Client: My target is a thioesterase: MLELFDSGSEAAWLRSFRFAQEVRPRFCEIDGLGHVSNVIYPVYWELGRLRYFGAIGEADDAPRRAFAFNHMAVEIAFRMLRPSFYEEELLVHTRTVAVGRSSATMEHALTATESDEIRAIARIAIVASDGERAIPWTPGQRTRLEAFEGRTLSR

My starting nanobody is: QVQLVESGGGSVQAGGSLRLSCAASGSTDDIVLMGWFRQAPGKEREGVAALIVAIGFTYYANSVKGRFTVSLDNAKNTVYLQMNSLKPEDTALYYCAANNIAYGDFRRAKYVSYWGQGTQVTVSA

Modelled complex:
Amino acid sequence: MLELFDSGSEAAWLRSFRFAQEVRPRFCEIDGLGHVSNVIYPVYWELGRLRYFGAIGEADDAPRRAFAFNHMAVEIAFRMLRPSFYEEELLVHTRTVAVGRSSATMEHALTATESDEIRAIARIAIVASDGERAIPWTPGQRTRLEAFEGRTLSR
Amino acid sequence: QVQLVESGGGSVQAGGSLRLSCAASGSTDDIVLMGWFRQAPGKEREGVAALIVAIGFTYYANSVKGRFTVSLDNAKNTVYLQMNSLKPEDTALYYCAANNIAYGDFRRAKYVSYWGQGTQVTVSA
Repeated sequence: MLELFDSGSEAAWLRSFRFAQEVRPRFCEIDGLGHVSNVIYPVYWELGRLRYFGAIGEADDAPRRAFAFNHMAVEIAFRMLRPSFYEEELLVHTRTVAVGRSSATMEHALTATESDEIRAIARIAIVASDGERAIPWTPGQRTRLEAFEGRTLSR
Repeated sequence: QVQLVESGGGSVQAGGSLRLSCAASGSTDDIVLMGWFRQAPGKEREGVAALIVAIGFTYYANSVKGRFTVSLDNAKNTVYLQMNSLKPEDTALYYCAANNIAYGDFRRAKYVSYWGQGTQVTVSA
């Protein structure tokens, strides 16, 4: 499941990401071993994903209805590779790797800004939603995702 | 390697207009975000306007929203900043900037991949 280096190298895979969001661990996110608690990583994935869609979705907050990429996460898998620490400057990278009828597969990397060291990786399955049920992605949504990612995403 | 060359700066009276241009050359295929920063005397460099190259979505600082327009001519690899209703507070050195990654706060200079040399804009009262 978490063999995410499709481009054959870690560096090439990291370069495939076109969006990042800064994260700085807070004291309440640190466990008793002195590093970011494993239960906190989904919060970072969600932040990255929501900021990603906010950046590409033409969502403006007037009116306060951001319909561009409403979705639900239905599966989250991630691997913690190296510890992260209080007040480190980290980046959560986000990309879409595949889009089905109602589904999409997304990937994340959490990196240290100072070194570009990968600290954690994730794969997330999402479904487009109207708030009640899964719905198909629109052609406009597909086009916008593919334009941003610079490649075909359909399965 | 990317080079960014700005032009179009100058002096105008308050209420006037200027159009800045920034031509990008070199290996531009990896550029995701292009935009403009400015630095007034004694202040930090701040993001003014940006666009996501692939989709044309634009961002503006609140202080310039409604007065400034950023646009891109893909055929010429050139980004423009149309500045209307200029105020003395807009006086600054304006820099073209390009990023290999779209970053959640476009106004932060920290992750800019390439900078232009800057072009001066001066607005008289």

How does it sit?

Consultant: All structures and binding changes here are computed, with no measurement to confirm them. Numbering is sequential along each chain, not by an antibody scheme.

The binder's CDR3 pairs its backbone with target R18 and A20, while its R108 and K110 form salt bridges with target E22 and E89. CDR2 lies against helices around target A55 and F148, and CDR1's V32 touches target R18 and F148.

Client: What do the binder substitutions Y103L and G104E do?

Consultant: Y103 touches target L91, and G104 pairs with target A20's backbone. The mutant is a poorer predicted binder. L103 shifts to A20, while E104 keeps the pairing and adds a salt bridge to target R51. That apparently cannot repay losing the ring or the glycine.

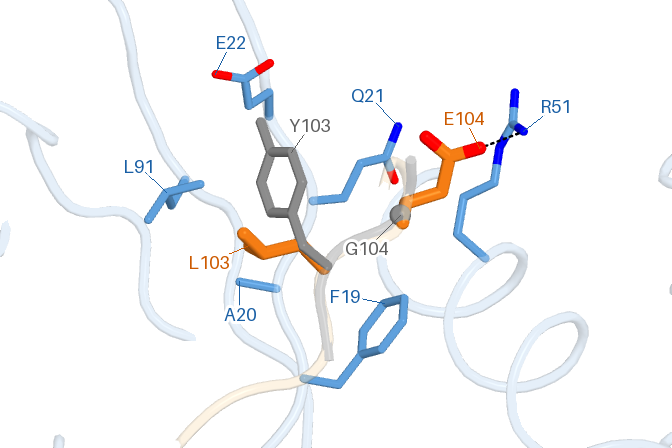
Y103L and G104E near target A20, R51 and L91, with old side chains gray, new ones orange and target residues blue. In every panel, a dashed line is a polar contact in that particular model; a bond that most other predictions lack is treated as absent in the text.

Client: What about I52K with I55M?

Consultant: Both isoleucines touch target F148, with I52 also on target A55 and I55 on target I56, R144 and A147. This pair comes out far behind in the prediction. No reliable pose emerges; burying lysine in a greasy patch may be costly.

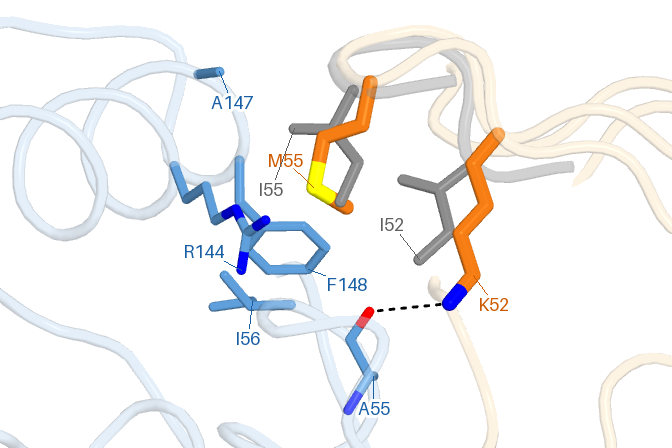
I52K and I55M near target A55, I56 and F148.

Client: And Y103F with Y111D?

Consultant: Both tyrosines rest on target L91, and Y111 also on target T113. The result is a much poorer predicted binder. Its placement is uncertain, but aspartate might be repelled by nearby target E22.

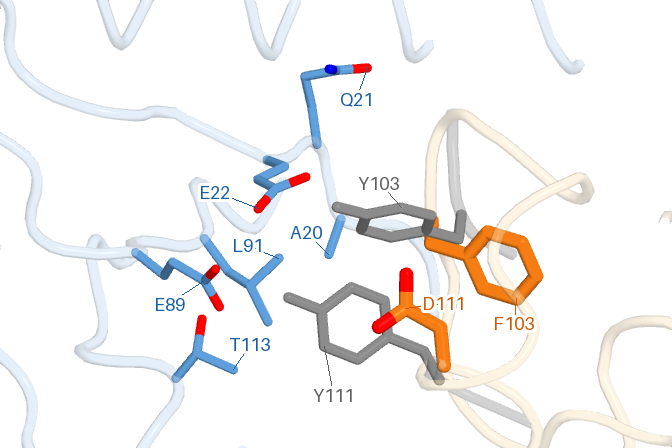
Y103F and Y111D, overlaid on the baseline pose, near target E22, L91 and T113.

Client: How about A54I and I55W?

Consultant: A54 grazes target A147 and F148, against which I55 packs. The prediction puts this mutant behind. I54 meets A147 and W55 keeps isoleucine's partners, but binder I52, F57 and Y59 lose contacts, suggesting the added bulk displaces CDR2.

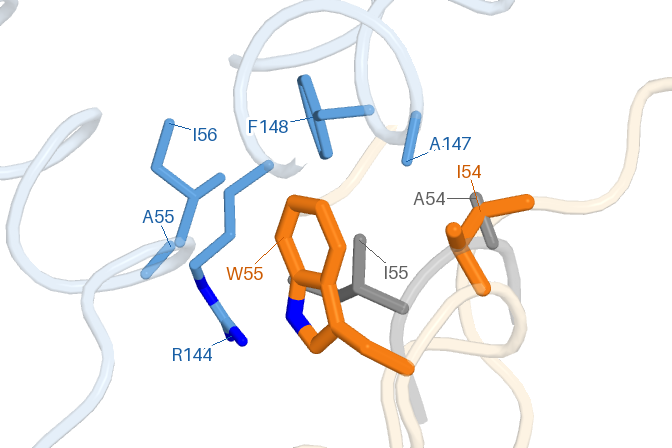
A54I and I55W near target I56, A147 and F148.

Client: And I55Y with G104V?

Consultant: I55 sits on the target helices, and G104 bonds to target A20. Together they give a poorer predicted binder. Y55 loses target I56 and F148; V104 touches target F19 and R51 but loses the backbone bond. Either may be too large.

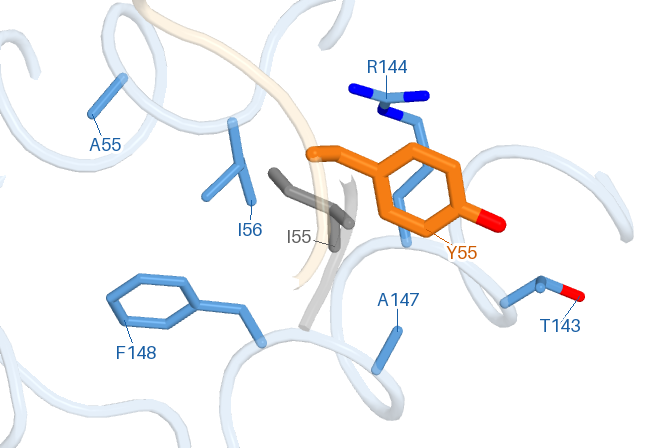
I55Y near target I56, R144, A147 and F148.

Client: What happens with I101P and Y111L?

Consultant: I101 lies along target R18, F19 and A20, and Y111 on target L91 and T113. The mutant falls behind in the prediction. P101 loses A20, and L111 trades its partners for target E22, so lost packing could explain it.

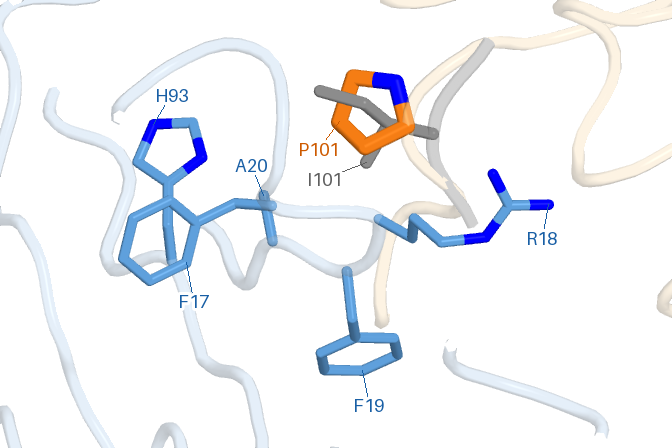
I101P near target R18, F19 and A20.

Client: And I101E with Y111Q?

Consultant: These replace the same packing around target F19 and L91. This is a far poorer predicted binder. With no dependable pose, I can only suspect that polar groups suit those surfaces badly.

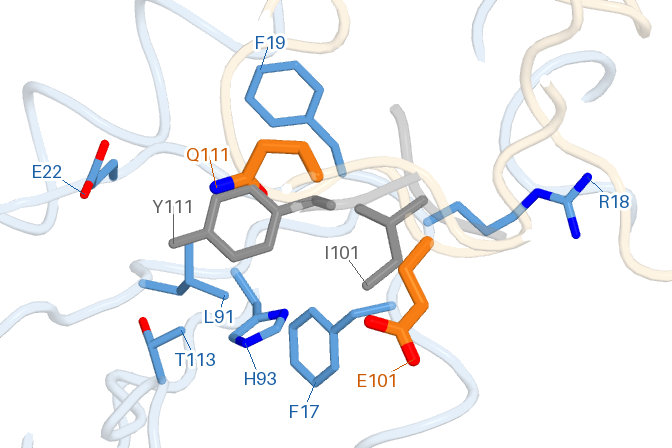
I101E and Y111Q, overlaid on the baseline pose, near target F19, L91 and T113.

Client: What of Y59D and A102P?

Consultant: Y59 hydrogen-bonds to target A55's backbone, and A102 pairs with target R18 and A20. In the prediction, the mutant lands far behind. Its pose is unresolved, but proline lacks the amide hydrogen used in backbone pairing, and aspartate may fall short of A55.

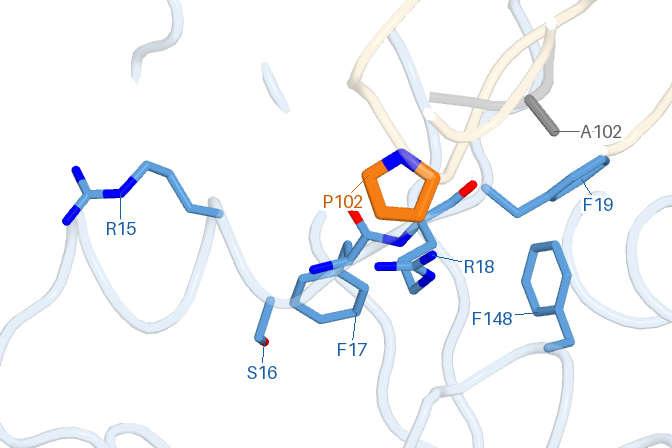
A102P, overlaid on the baseline pose, near target R18 and F19.

Client: How about I101V with A102L?

Consultant: I101 packs along target R18 to A20, where A102 makes its backbone bonds. This mutant is a better predicted binder and becomes the baseline. V101 retains target F19, while L102 keeps the bonds and reaches target F19 and F148. Leucine plausibly fills a hydrophobic gap, though neither substitution is tested alone.

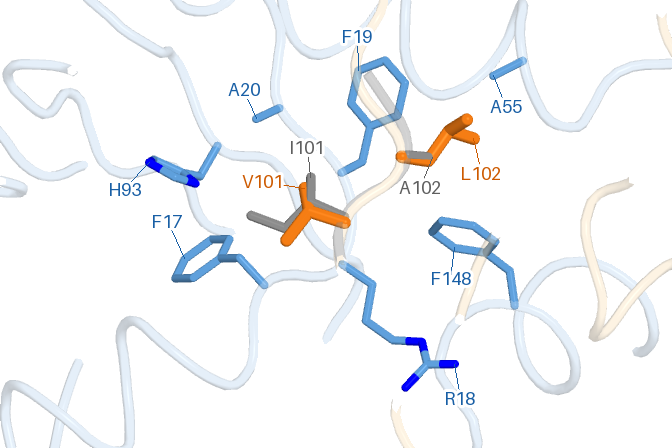
I101V and A102L near target R18, F19, A20 and F148.

Client: And F57Y with S113D?

Consultant: F57 now touches target I56, G57 and R144; binder S113 has no lasting contact. The prediction is about level, so the baseline stays. Y57 moves to target E58 and R65, and D113 stays free, suggesting an even exchange.

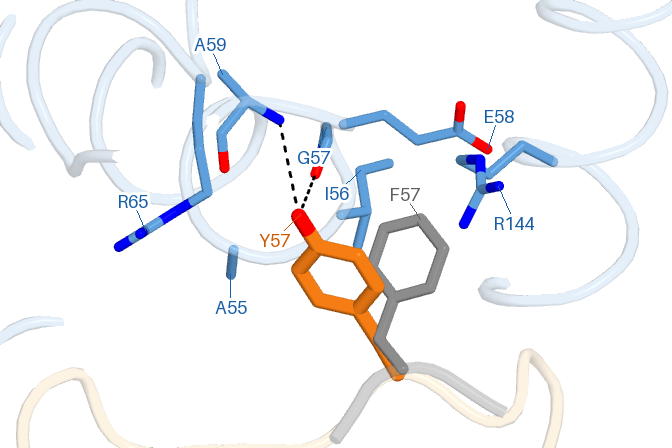
F57Y near target I56, E58 and R65.

Client: And F57Y with F106W?

Consultant: F57 has those same partners, and binder F106 has no steady one. The pair comes out ahead in the prediction, and both are kept. Y57 now hydrogen-bonds to target D60 and the backbone of target A59. Those bonds may help, but the same tyrosine brings no gain alongside S113D, and W106 makes no steady contact that explains the difference.

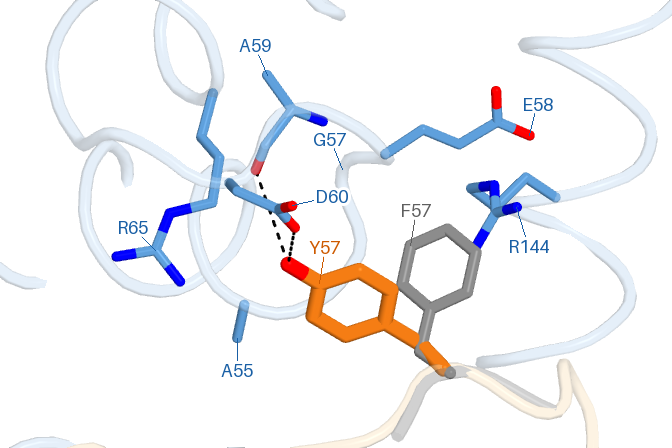
F57Y near target E58, A59 and D60.

Client: What about A54S and G104I?

Consultant: A54 skims target A147 and F148, and G104 pairs with target A20. The mutant is a poorer predicted binder. S54 bonds to A147's backbone and I104 adds packing on target F19 and Q21, but binder Y57 loses its bond to target A59. The loops may be shifting unfavorably.

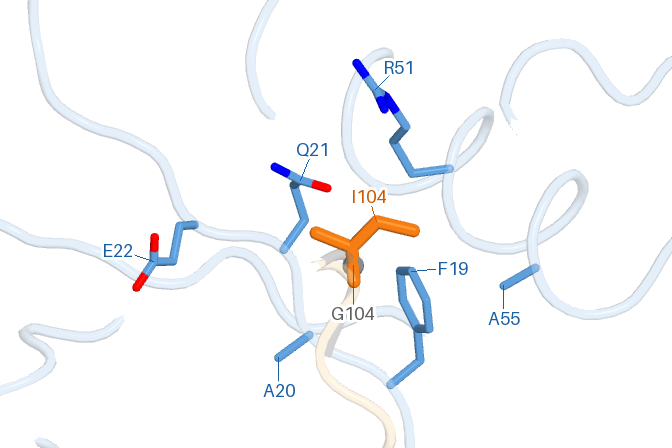
G104I near target F19, A20 and Q21.

Client: What do Y57K and Y111K do?

Consultant: Y57 engages target E58, A59 and D60, and Y111 now contacts target E22 and T113. The prediction places this mutant ahead, making it the baseline. K57 bonds to the backbone of target G54, A55 and G57. K111 bonds to T113's backbone and forms a salt bridge with target D116, while the binder's backbone at G104 and D105 gains bonds to E22. Lysine probably suits both the carbonyls at a helix end and the acidic loop, but the credit cannot be divided.

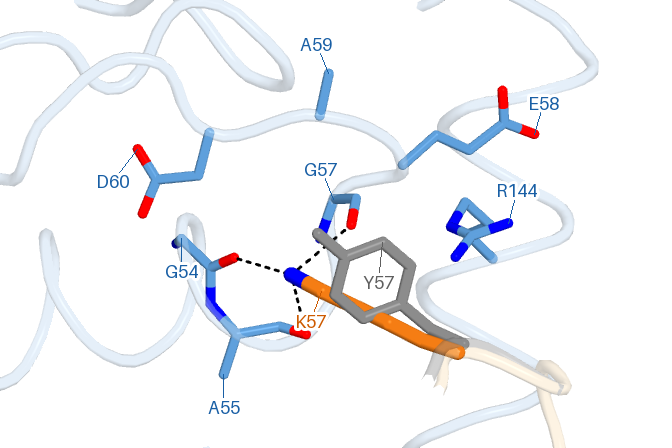
Y57K near target G54, A55 and G57.

Client: And D29Q with Y103I?

Consultant: D29 brushes target R18, and Y103 covers target A20 and L91. This one comes out behind in the prediction. Q29 has no stable partner, and I103 moves onto target E22. The binder's backbone bonds to E22 vanish and its D105 sits near that like charge, which probably hurts.

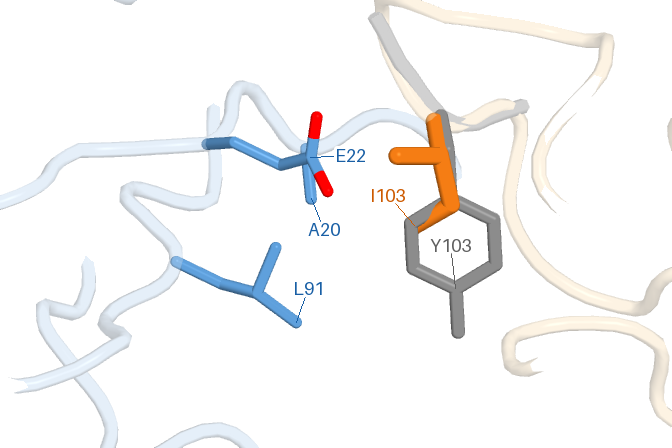
Y103I near target A20, E22 and L91.

Client: How about V32L and G104V?

Consultant: V32 touches target R18 and F148, and G104 bonds to target A20 and E22. They yield a much poorer predicted binder. L32 keeps its partners; V104 retains A20 and touches target F19 and Q21, but loses E22, which binder D105 approaches. Repulsion may contribute, though the contacts hardly explain so large a drop.

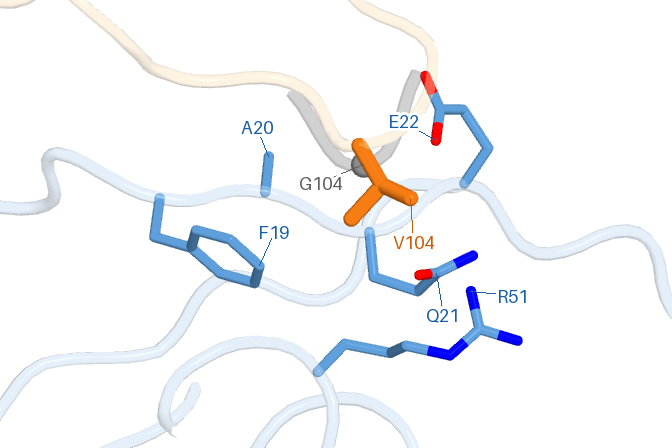
G104V near target F19, A20, Q21 and E22.

Client: And V101I with Y103F?

Consultant: V101 rests on target F19 and A20, and Y103 on target A20 and L91. Predicted binding is essentially unchanged, and the baseline stays. These contacts all persist, suggesting the extra carbon and missing hydroxyl matter little.

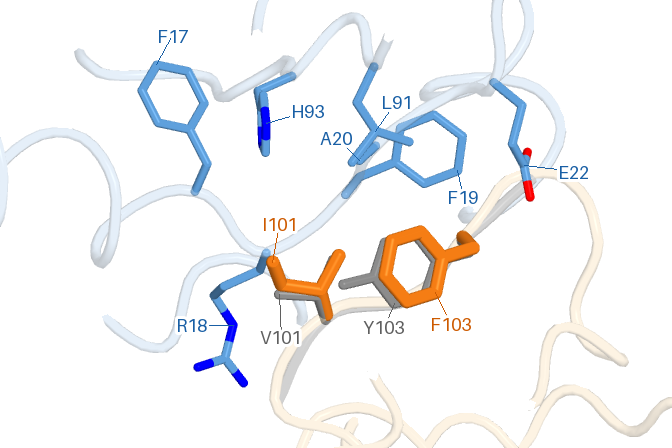
V101I and Y103F near target F19, A20 and L91.

Client: Which design is best overall?

Consultant: The one carrying F57K, I101V, A102L, F106W and Y111K, a far better predicted binder than the start, with a confidently modelled interface: QVQLVESGGGSVQAGGSLRLSCAASGSTDDIVLMGWFRQAPGKEREGVAALIVAIGKTYYANSVKGRFTVSLDNAKNTVYLQMNSLKPEDTALYYCAANNVLYGDWRRAKKVSYWGQGTQVTVSA

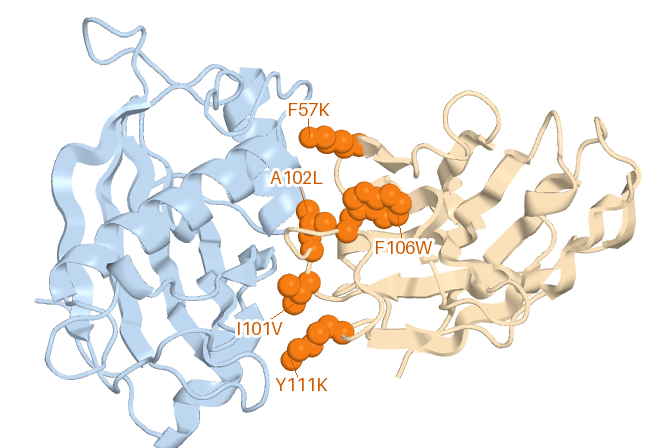
The final complex, with the target pale blue, the binder pale orange and side chains that differ from the start as orange spheres.

Client: So what does this target want from a binder?

Consultant: The predictions favor CDR3 backbone pairing with target R18 and A20, supported by valine or isoleucine at binder position 101, leucine at 102, an aromatic ring at 103 and glycine at 104. Against the helices, they favor keeping binder V32, I52, A54 and I55 nonpolar and no larger. Around that core they favor positive side chains: binder K57 for backbone carbonyls, and R108, K110 and K111 for target E22, E89 and D116.

They disfavor replacing glycine 104, adding bulk at 54 and 55, proline in the paired stretch, lysine at 52, and acids at 59, 101 or 111. Because the substitutions come in pairs, each single-position preference remains an inference.